# Nanobody substitutions against an Oxynema Hpt domain

The target is an Hpt domain-containing protein from Oxynema.

Target sequence: MFDFERLEEISGGDLEFQREILEAFLEDSRETLVRVRQSWQSQDAGAIADGAHQIKGSSSNVGASSIQKIALELESQAKQGNLTDTLACIEGLEEQLDGVSLFIRERLSA

Starting nanobody, numbered sequentially along the chain: QVQLVESGGGLVQVGGSLRLSCVVSGSISGYYEMGWYRQAPGKRREMVADIVTPRVIDYAGSVKGRFTISRDNAKKTSYLQMNNVKPEDTGVYYCRLNDYGDYWGQGTQVTVSS

This is the structural model for those sequences.
């Protein structure tokens, strides 16, 4: 789910700061993913690729490695115009973002 | 506590096949990835295969097309099917689980002989 070395690096070992970083990432990524799902419904491959690229970048920055890998695949499939396979990636991102929310509640809340 | 136990290692002839298994015991999240890494003598541990979802799989270039990773979520098990093995595939193979922690098995030896 995470590159824990990267998480430690960006948070400086401060768990409250790590929580704030991941909460901002979660909010922004959920908003982007709503737009990506709408773009999938309208068959807009370019907009899907753009949203996937944004999530890929932000997930890489915070060390959300599972999300980064799924976003990379989504971006690649959308750039190839292969929209049949992009729904599974969108659903995988929605699931993984729920996993981040649960991680925050269970491991970073005190 | 989370424990990972690899099995299926051993001696295999060049061009042969071997299937590794990794069973996870203990309480884990529903949000995990699994992978296989290997370490040859005198080398760093390297990624061999990683599975995030059935559609999101990554392979090292040196094994692509020869190895296949899969997982059975009901059994909490990962598999590495090694086909057409080469001498450079020799090493200790480690299972990895990454959920809310980063967990490693103890490793299983794979030796490719001519």
């Amino acid at each position: 789910m995470f590159d824990f070395e990267r998480l430690e690096e960006i948070s400086g070992g401060d768990l409250e700061f790590q929580r704030e970083i991941l909460e901002a990432f979660l909010e922004d990524s959920r908003e982007t993913l709503v737009r990506v799902r709408q773009s999938w419904q309208s068959q807009d491959a370019g907009a899907i690729a753009d949203g996937a690229h944004q999530i890929k970048g932000s997930s890489s920055n915070v060390g959300a490695s599972s999300i980064q890998k799924i976003a990379l695949e989504l971006e690649s499939q959308a750039k190839q115009g292969n929209l049949t396979d992009t729904l599974a990636c969108i659903e995988g991102l929605e699931e993984q973002l729920d996993g981040v929310s649960l991680f925050i509640r269970e491991r970073l809340s005190a | 506590q989370v424990q990972l136990v690899e099995s299926g290692g051993g001696l295999v002839q060049v061009g042969g096949s071997l299937r590794l298994s990794c069973v996870v015991s203990g309480s884990i999240s529903g949000y995990y990835e699994m992978g296989w890494y290997r370490q040859a003598p005198g080398k760093r541990r390297e990624m061999v295969a990683d599975i995030v979802t059935p559609r999101v799989i990554d392979y090292a270039g040196s094994v692509k097309g020869r190895f296949t990773i899969s997982r059975d979520n009901a059994k909490k098990t990962s598999y590495l099917q090694m086909n057409n093995v080469k001498p450079e595939d020799t090493g200790v193979y480690y299972c990895r689980l990454n959920d809310y922690g980063d967990y490693w098995g103890q490793g299983t030896q794979v030796t490719v002989s001519s």

All structures and binding effects here are model predictions, so experiments might show something different.

## The target's N-terminus and K69

The N98L variant, altered in CDR3, is predicted to bind more weakly than the baseline, the best design so far and at this point the starting nanobody. Binder N98 hydrogen-bonds to the backbone of target M1 and F2. Leucine keeps the backbone-to-backbone bond with M1 and packs against that residue, but its side chain cannot form hydrogen bonds. New contacts from binder E33 and D99 apparently do not compensate.

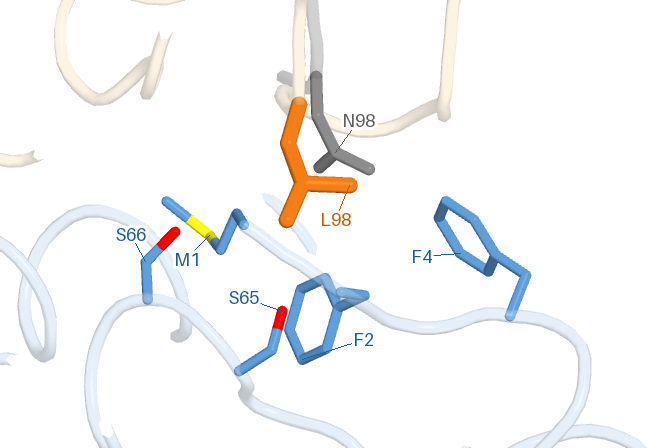
N98L near target M1 and F2, with the old side chain in gray, the new one in orange and target residues in blue. The close-ups each come from a single predicted structure, whose polar contacts are dashed; some don't hold up in repeat predictions, and the text doesn't count them.

With D50Q in CDR2, predicted binding is about the same. The binder's salt bridge to target K69 becomes a hydrogen bond from glutamine. A neutral polar partner seems sufficient here, perhaps because binder E33 also pairs with that lysine. The baseline keeps D50.

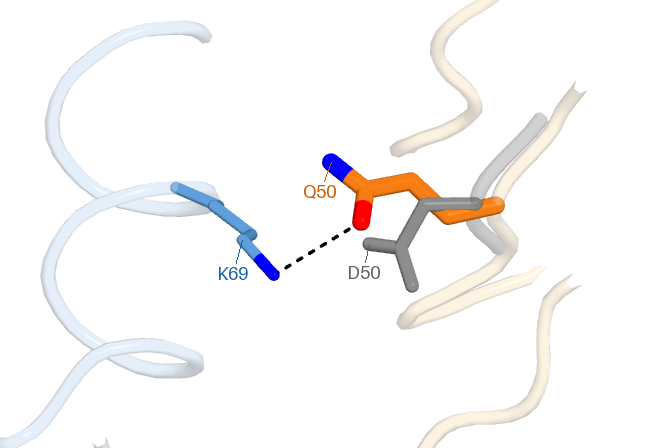
D50Q beside target K69.

Placed together in the baseline, Y31I, N98S and Y100I appear highly unfavorable to predicted binding. In CDR1, binder Y31 lies across target M1, E95, D98, G99 and L102, whereas isoleucine reaches only E95 and Q96. Serine at 98 loses the bond to target F2. Isoleucine at 100 keeps target L102 and F103 and adds E106, but gives up M1 and R107. Binder T53 also leaves target I70. The damage cannot be assigned to any one substitution.

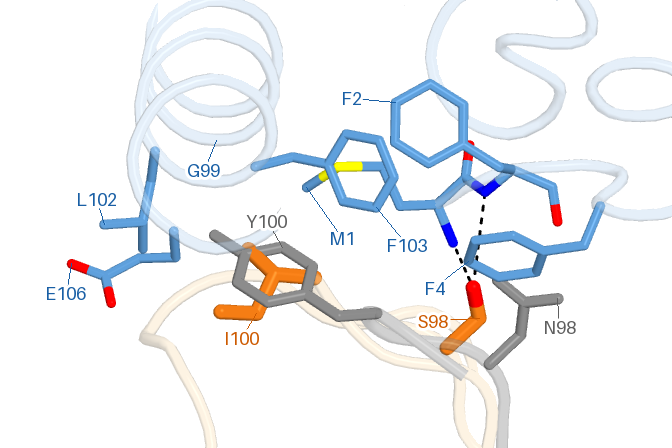
Y100I and N98S, with target M1, F2, L102 and F103.

## CDR2 near target D85 and CDR3 near target F103

R55V leaves the nanobody a stronger predicted binder. Binder R55, in CDR2, forms a salt bridge with target D85. Valine gives that up, but still packs against D85 and adds target A88. Exposed salt bridges often contribute little, because water competes for both charges, so compact packing may be worth more here. R55V joins the baseline.

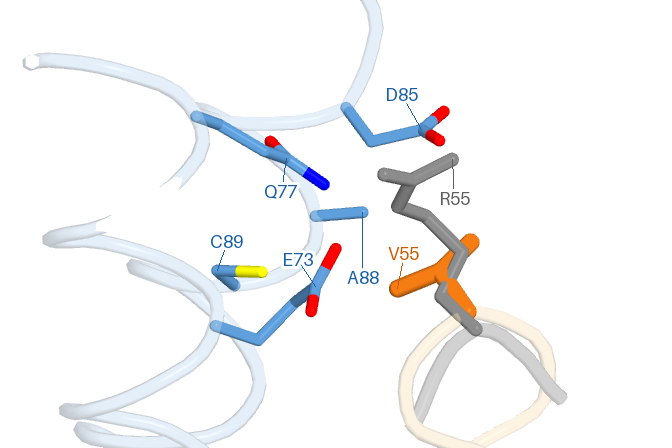
R55V near target D85 and A88.

The Y100V variant is expected to bind less well than this new baseline. Binder Y100 packs against target M1, L102 and F103, and makes hydrogen bonds with G99 and R107. Valine retains only the F103 contact, and binder Y31 loses target M1 as well. Valine is probably too short to span this largely hydrophobic patch.

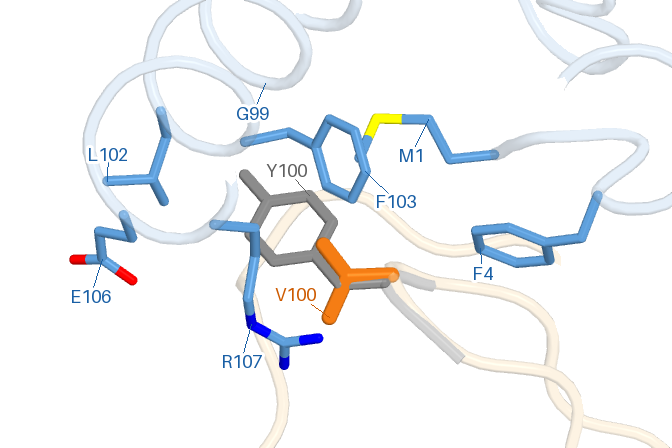
Y100V among target M1, L102, F103 and R107.

As for Y100L, the prediction is that it binds the target better. Leucine gives up tyrosine's hydrogen bonds but packs against target M1, F103, E106 and R107, while the backbone of binder Y31 gains a hydrogen bond to target Q96. The site therefore does not seem to need an aromatic ring. Leucine is longer than valine and branches farther from the backbone, which may provide the right reach. Y100L is carried forward.

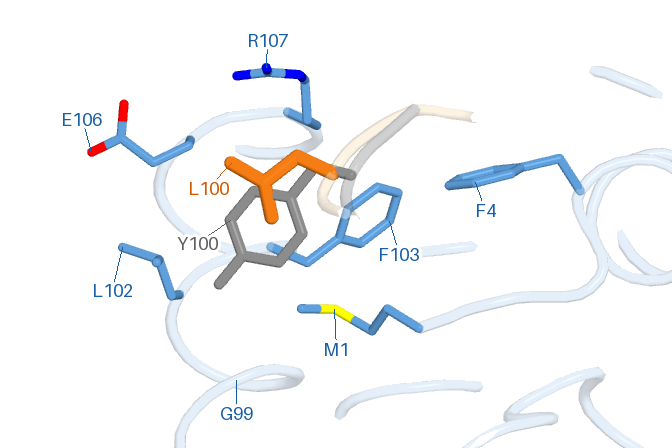
Y100L among target M1, F103, E106 and R107.

## CDR1 and CDR3 around target M1 and F4

Y31V seems unfavorable to binding in the model. Valine touches target M1, Q96 and G99, but loses tyrosine's packing on E95, D98 and L102, along with the backbone bond to Q96. Binder L100 picks up target L102, yet the baseline stands. A small branched side chain probably covers too little of this helix face.

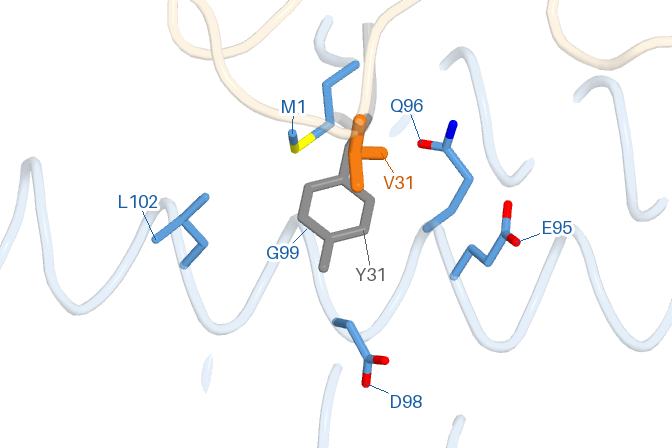
Y31V against target M1, E95, Q96, G99 and L102.

N98S on its own weakens predicted binding. Serine preserves the bonds to target M1 but not the one to F2. Binder Y31 also loses M1, and binder R96 now sits close to target K69, a like charge. Leucine and serine both forfeit the F2 bond, which suggests that asparagine's amide has the length and polarity to engage this exposed backbone.

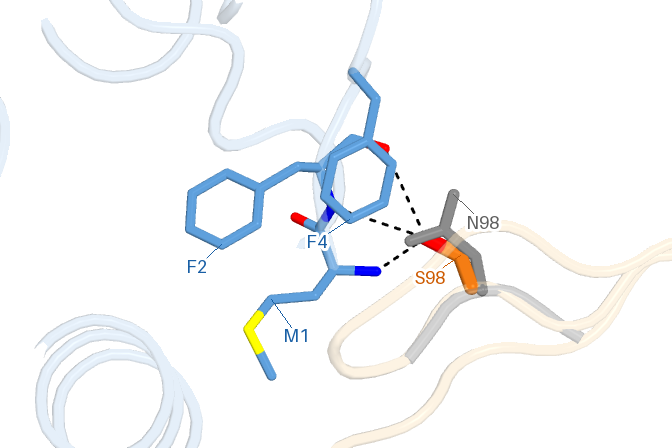
N98S beside target M1, F2 and F4.

The D99F variant is predicted to be a far weaker binder than the baseline. Binder D99 only grazes target M1 and F4, so its contacts do not explain a loss this large. With phenylalanine, the model finds no reliable placement for the binder. The bulky ring may disturb CDR3 between N98 and L100, but that remains a guess.

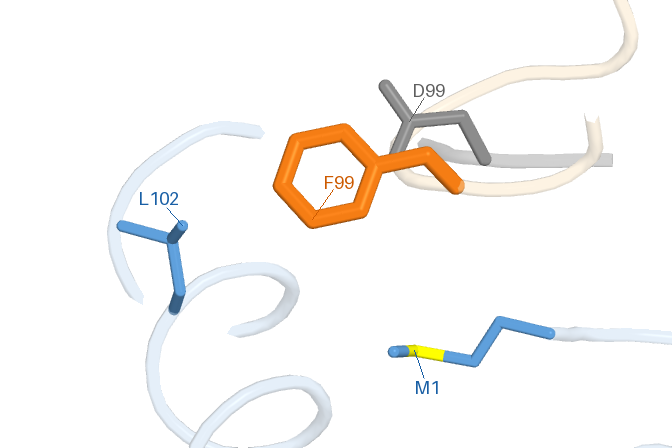
D99F with target M1 and L102.

With D102Y, also in CDR3, the computed binding is worse. Binder D102 rests against target F4, and tyrosine keeps that contact while adding hydrogen bonds to the backbone of F2 and F4. Elsewhere, binder Y31 loses target M1 and binder V55 loses target A88. Fitting the large ring may shift the whole nanobody, so local gains need not improve the interface.

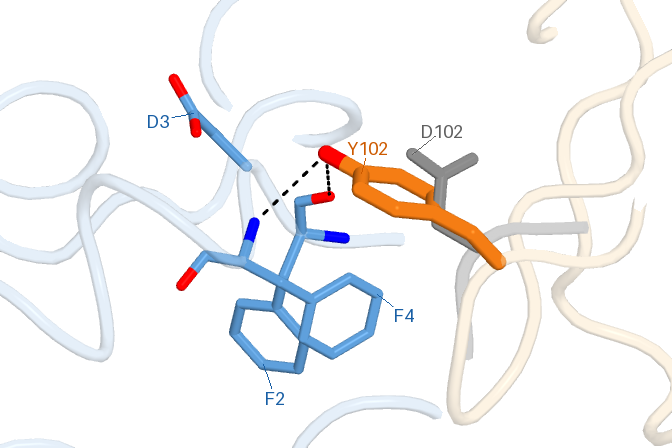
D102Y beside target F2, D3 and F4.

## CDR1 and CDR2 against the target's helices

T53D, in CDR2, appears strongly unfavorable to predicted binding. Binder T53 packs against target I70, whereas aspartate finds no stable partner. Binder V52 also loses target K69, although V55 gains target C89. A charge beside a hydrophobic side chain is costly to strip of water, which is a likely reason for the drop.

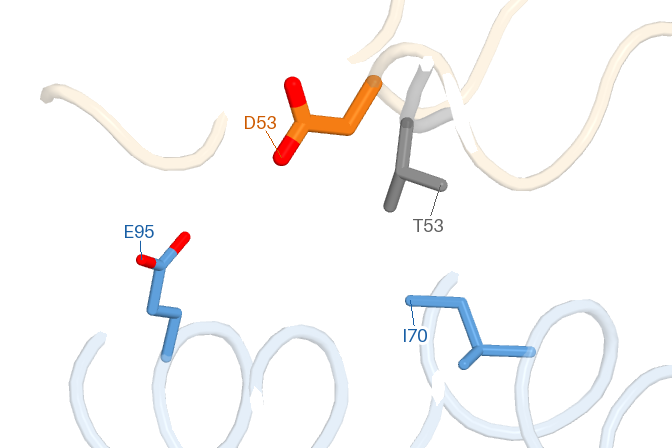
T53D near target I70 and E95.

Y32P, T53I and V55Q together make the nanobody a stronger predicted binder. Isoleucine at 53 keeps target I70 and adds C89, a sensible match for these nonpolar neighbors. Glutamine at 55 packs against target D85 and A88, where valine in the baseline touches only A88. Neither tyrosine nor proline at 32 makes a lasting target contact.

Farther away, binder L100 gains target L102 and binder Y103 hydrogen-bonds to target R107, while binder Y31 loses target M1, D98 and G99. No substitution can be credited alone, and all three enter the baseline.

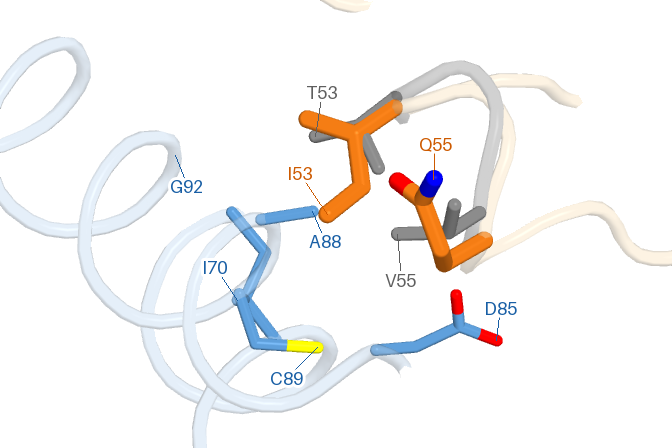
V55Q and T53I against target I70, D85, A88 and C89.

The variant combining Y31W, N98L and D102S is expected to bind far more weakly than the updated baseline. Tryptophan at 31 adds hydrogen bonds to target E95, but leucine at 98 again drops the bond to target F2, and serine at 102 leaves target F4. The binder's L100 and Y103 lose their newly gained contacts too. N98L is unfavorable alone in the earlier background and may contribute, but the shares cannot be separated.

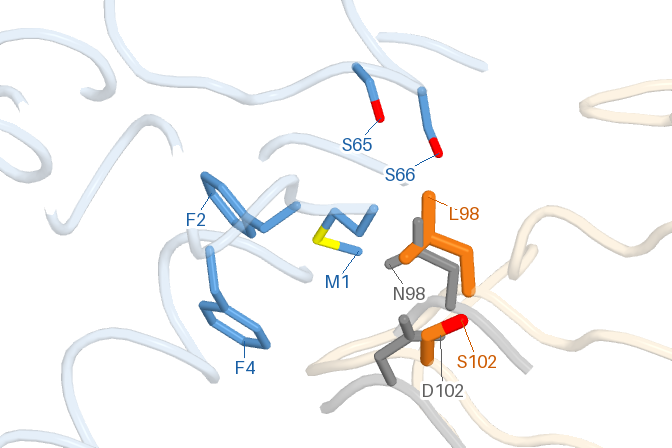
N98L and D102S near target M1, F2 and F4.

For E33D in CDR1, the model predicts poorer binding. Binder E33 hydrogen-bonds to target S66 and forms a salt bridge with K69. Aspartate, one carbon shorter, keeps S66 but loses K69, and binder V52 loses that lysine as well. Since the charge is unchanged, reach appears to be what matters.

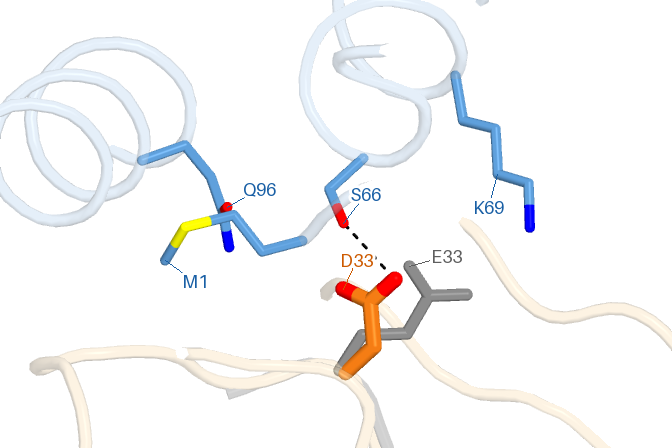
E33D near target S66 and K69.

S29V, V52Q and D102V, introduced together, seem very unfavorable to computed binding. Valine at 29, in CDR1, turns a glancing contact into packing on target L102, and valine at 102 still touches target F4. Glutamine at 52 keeps target S66 and I70 but loses K69. Binder E33, Q55 and L100 also lose target S66, A88 and L102, respectively. A longer, polar residue at 52 may unsettle the CDR2 packing, though this variant does not isolate it.

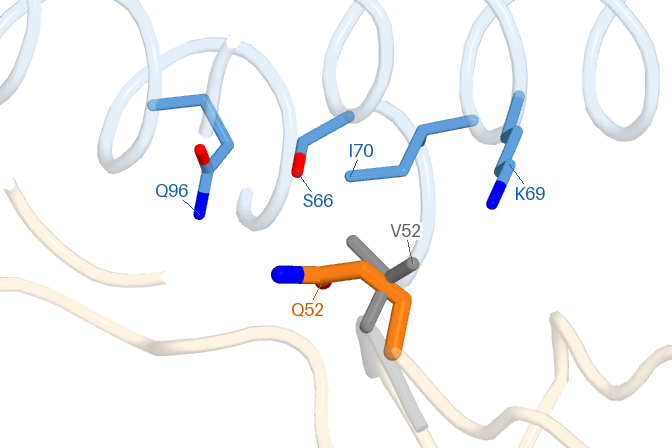
V52Q beside target S66, K69 and I70.

## CDR3 beside target F4

D102K leaves the nanobody an equally good binder in the prediction. Lysine packs against target F4 just as aspartate does. Reversing the charge has no clear effect, which suggests that this contact depends little on electrostatics. The baseline keeps D102.

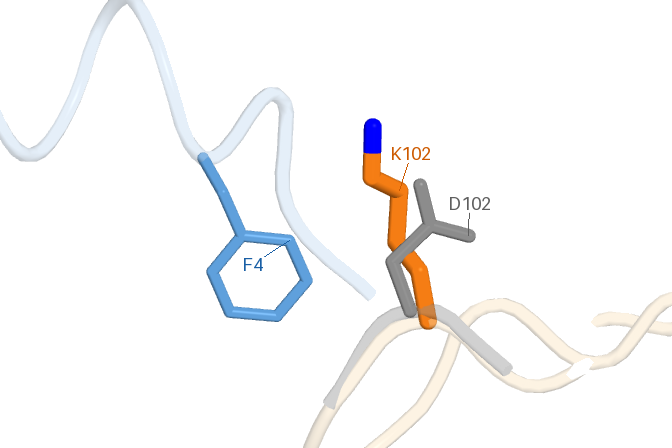
D102K beside target F4.

The G101A variant is no different from the baseline in predicted binding. Glycine and alanine both sit at the edge of the interface, just brushing target F4 and R107. The extra methyl group seems to fit without gaining anything, and it is not adopted.

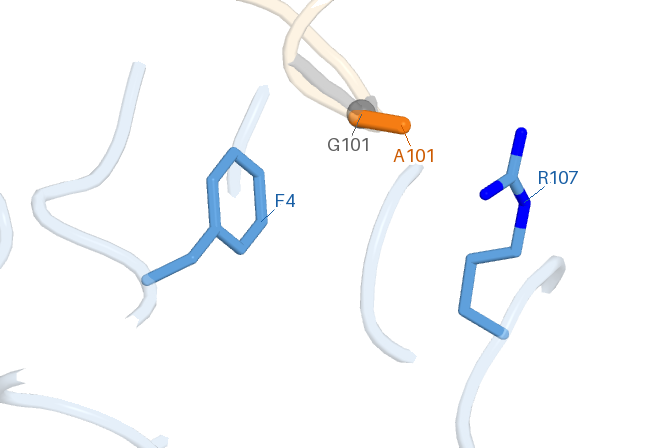
G101A near target F4 and R107.

With D102H, the nanobody is expected to bind about as well as before. Histidine keeps the packing on target F4, and binder N98 gains packing on target M1 without a clear benefit. Position 102 thus seems to accept a small ring as well as either charge, though the larger tyrosine fares worse in the earlier background. The baseline is unchanged.

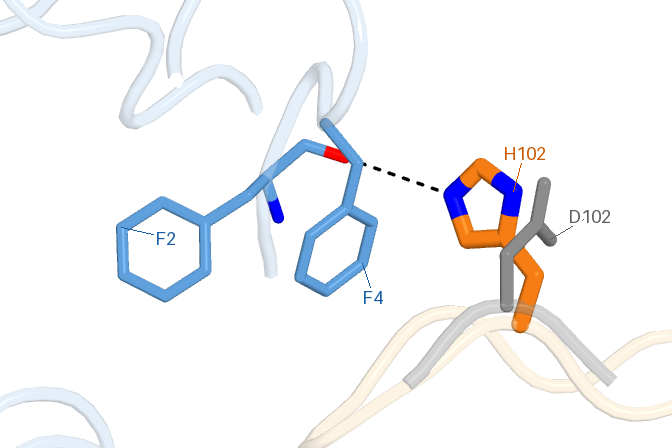
D102H beside target F2 and F4.

## The interface as a whole

The best design carries Y32P, T53I, R55Q and Y100L. It is predicted to bind far better than the starting nanobody, with a confidently modelled interface.

Final sequence: QVQLVESGGGLVQVGGSLRLSCVVSGSISGYPEMGWYRQAPGKRREMVADIVIPQVIDYAGSVKGRFTISRDNAKKTSYLQMNNVKPEDTGVYYCRLNDLGDYWGQGTQVTVSS

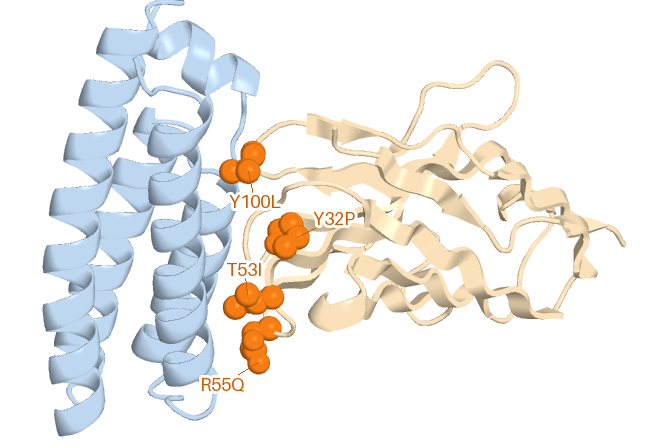
The final complex, with the target in pale blue, the binder in pale orange and side chains that differ from the start as orange spheres.

The predictions favor two well-matched polar anchors on the binder: asparagine at 98 for the backbone of target M1 and F2, and glutamate at 33, long enough to reach both target S66 and K69. Binder position 50 also meets K69, and either aspartate or glutamine serves.

Around these anchors, the predictions favor close packing. Binder V52, I53 and V56 cover target I70 and its neighbors, while an uncharged residue at 55 lies against target D85 and A88 without needing a salt bridge. Leucine is the best residue tried at binder position 100, facing target L102 and F103, with binder Y103 bonding to target R107 nearby. Tyrosine at 31 suits the target helix around E95 and Q96 better than valine does.

Binder position 101 tolerates alanine, and 102 tolerates lysine or histidine, with no predicted gain. The changes to avoid are shortening to valine at 31 or 100 or to aspartate at 33, replacing N98 with leucine or serine, and adding tyrosine at 102. The single substitutions most strongly disfavored are aspartate at 53, beside target I70, and phenylalanine at 99.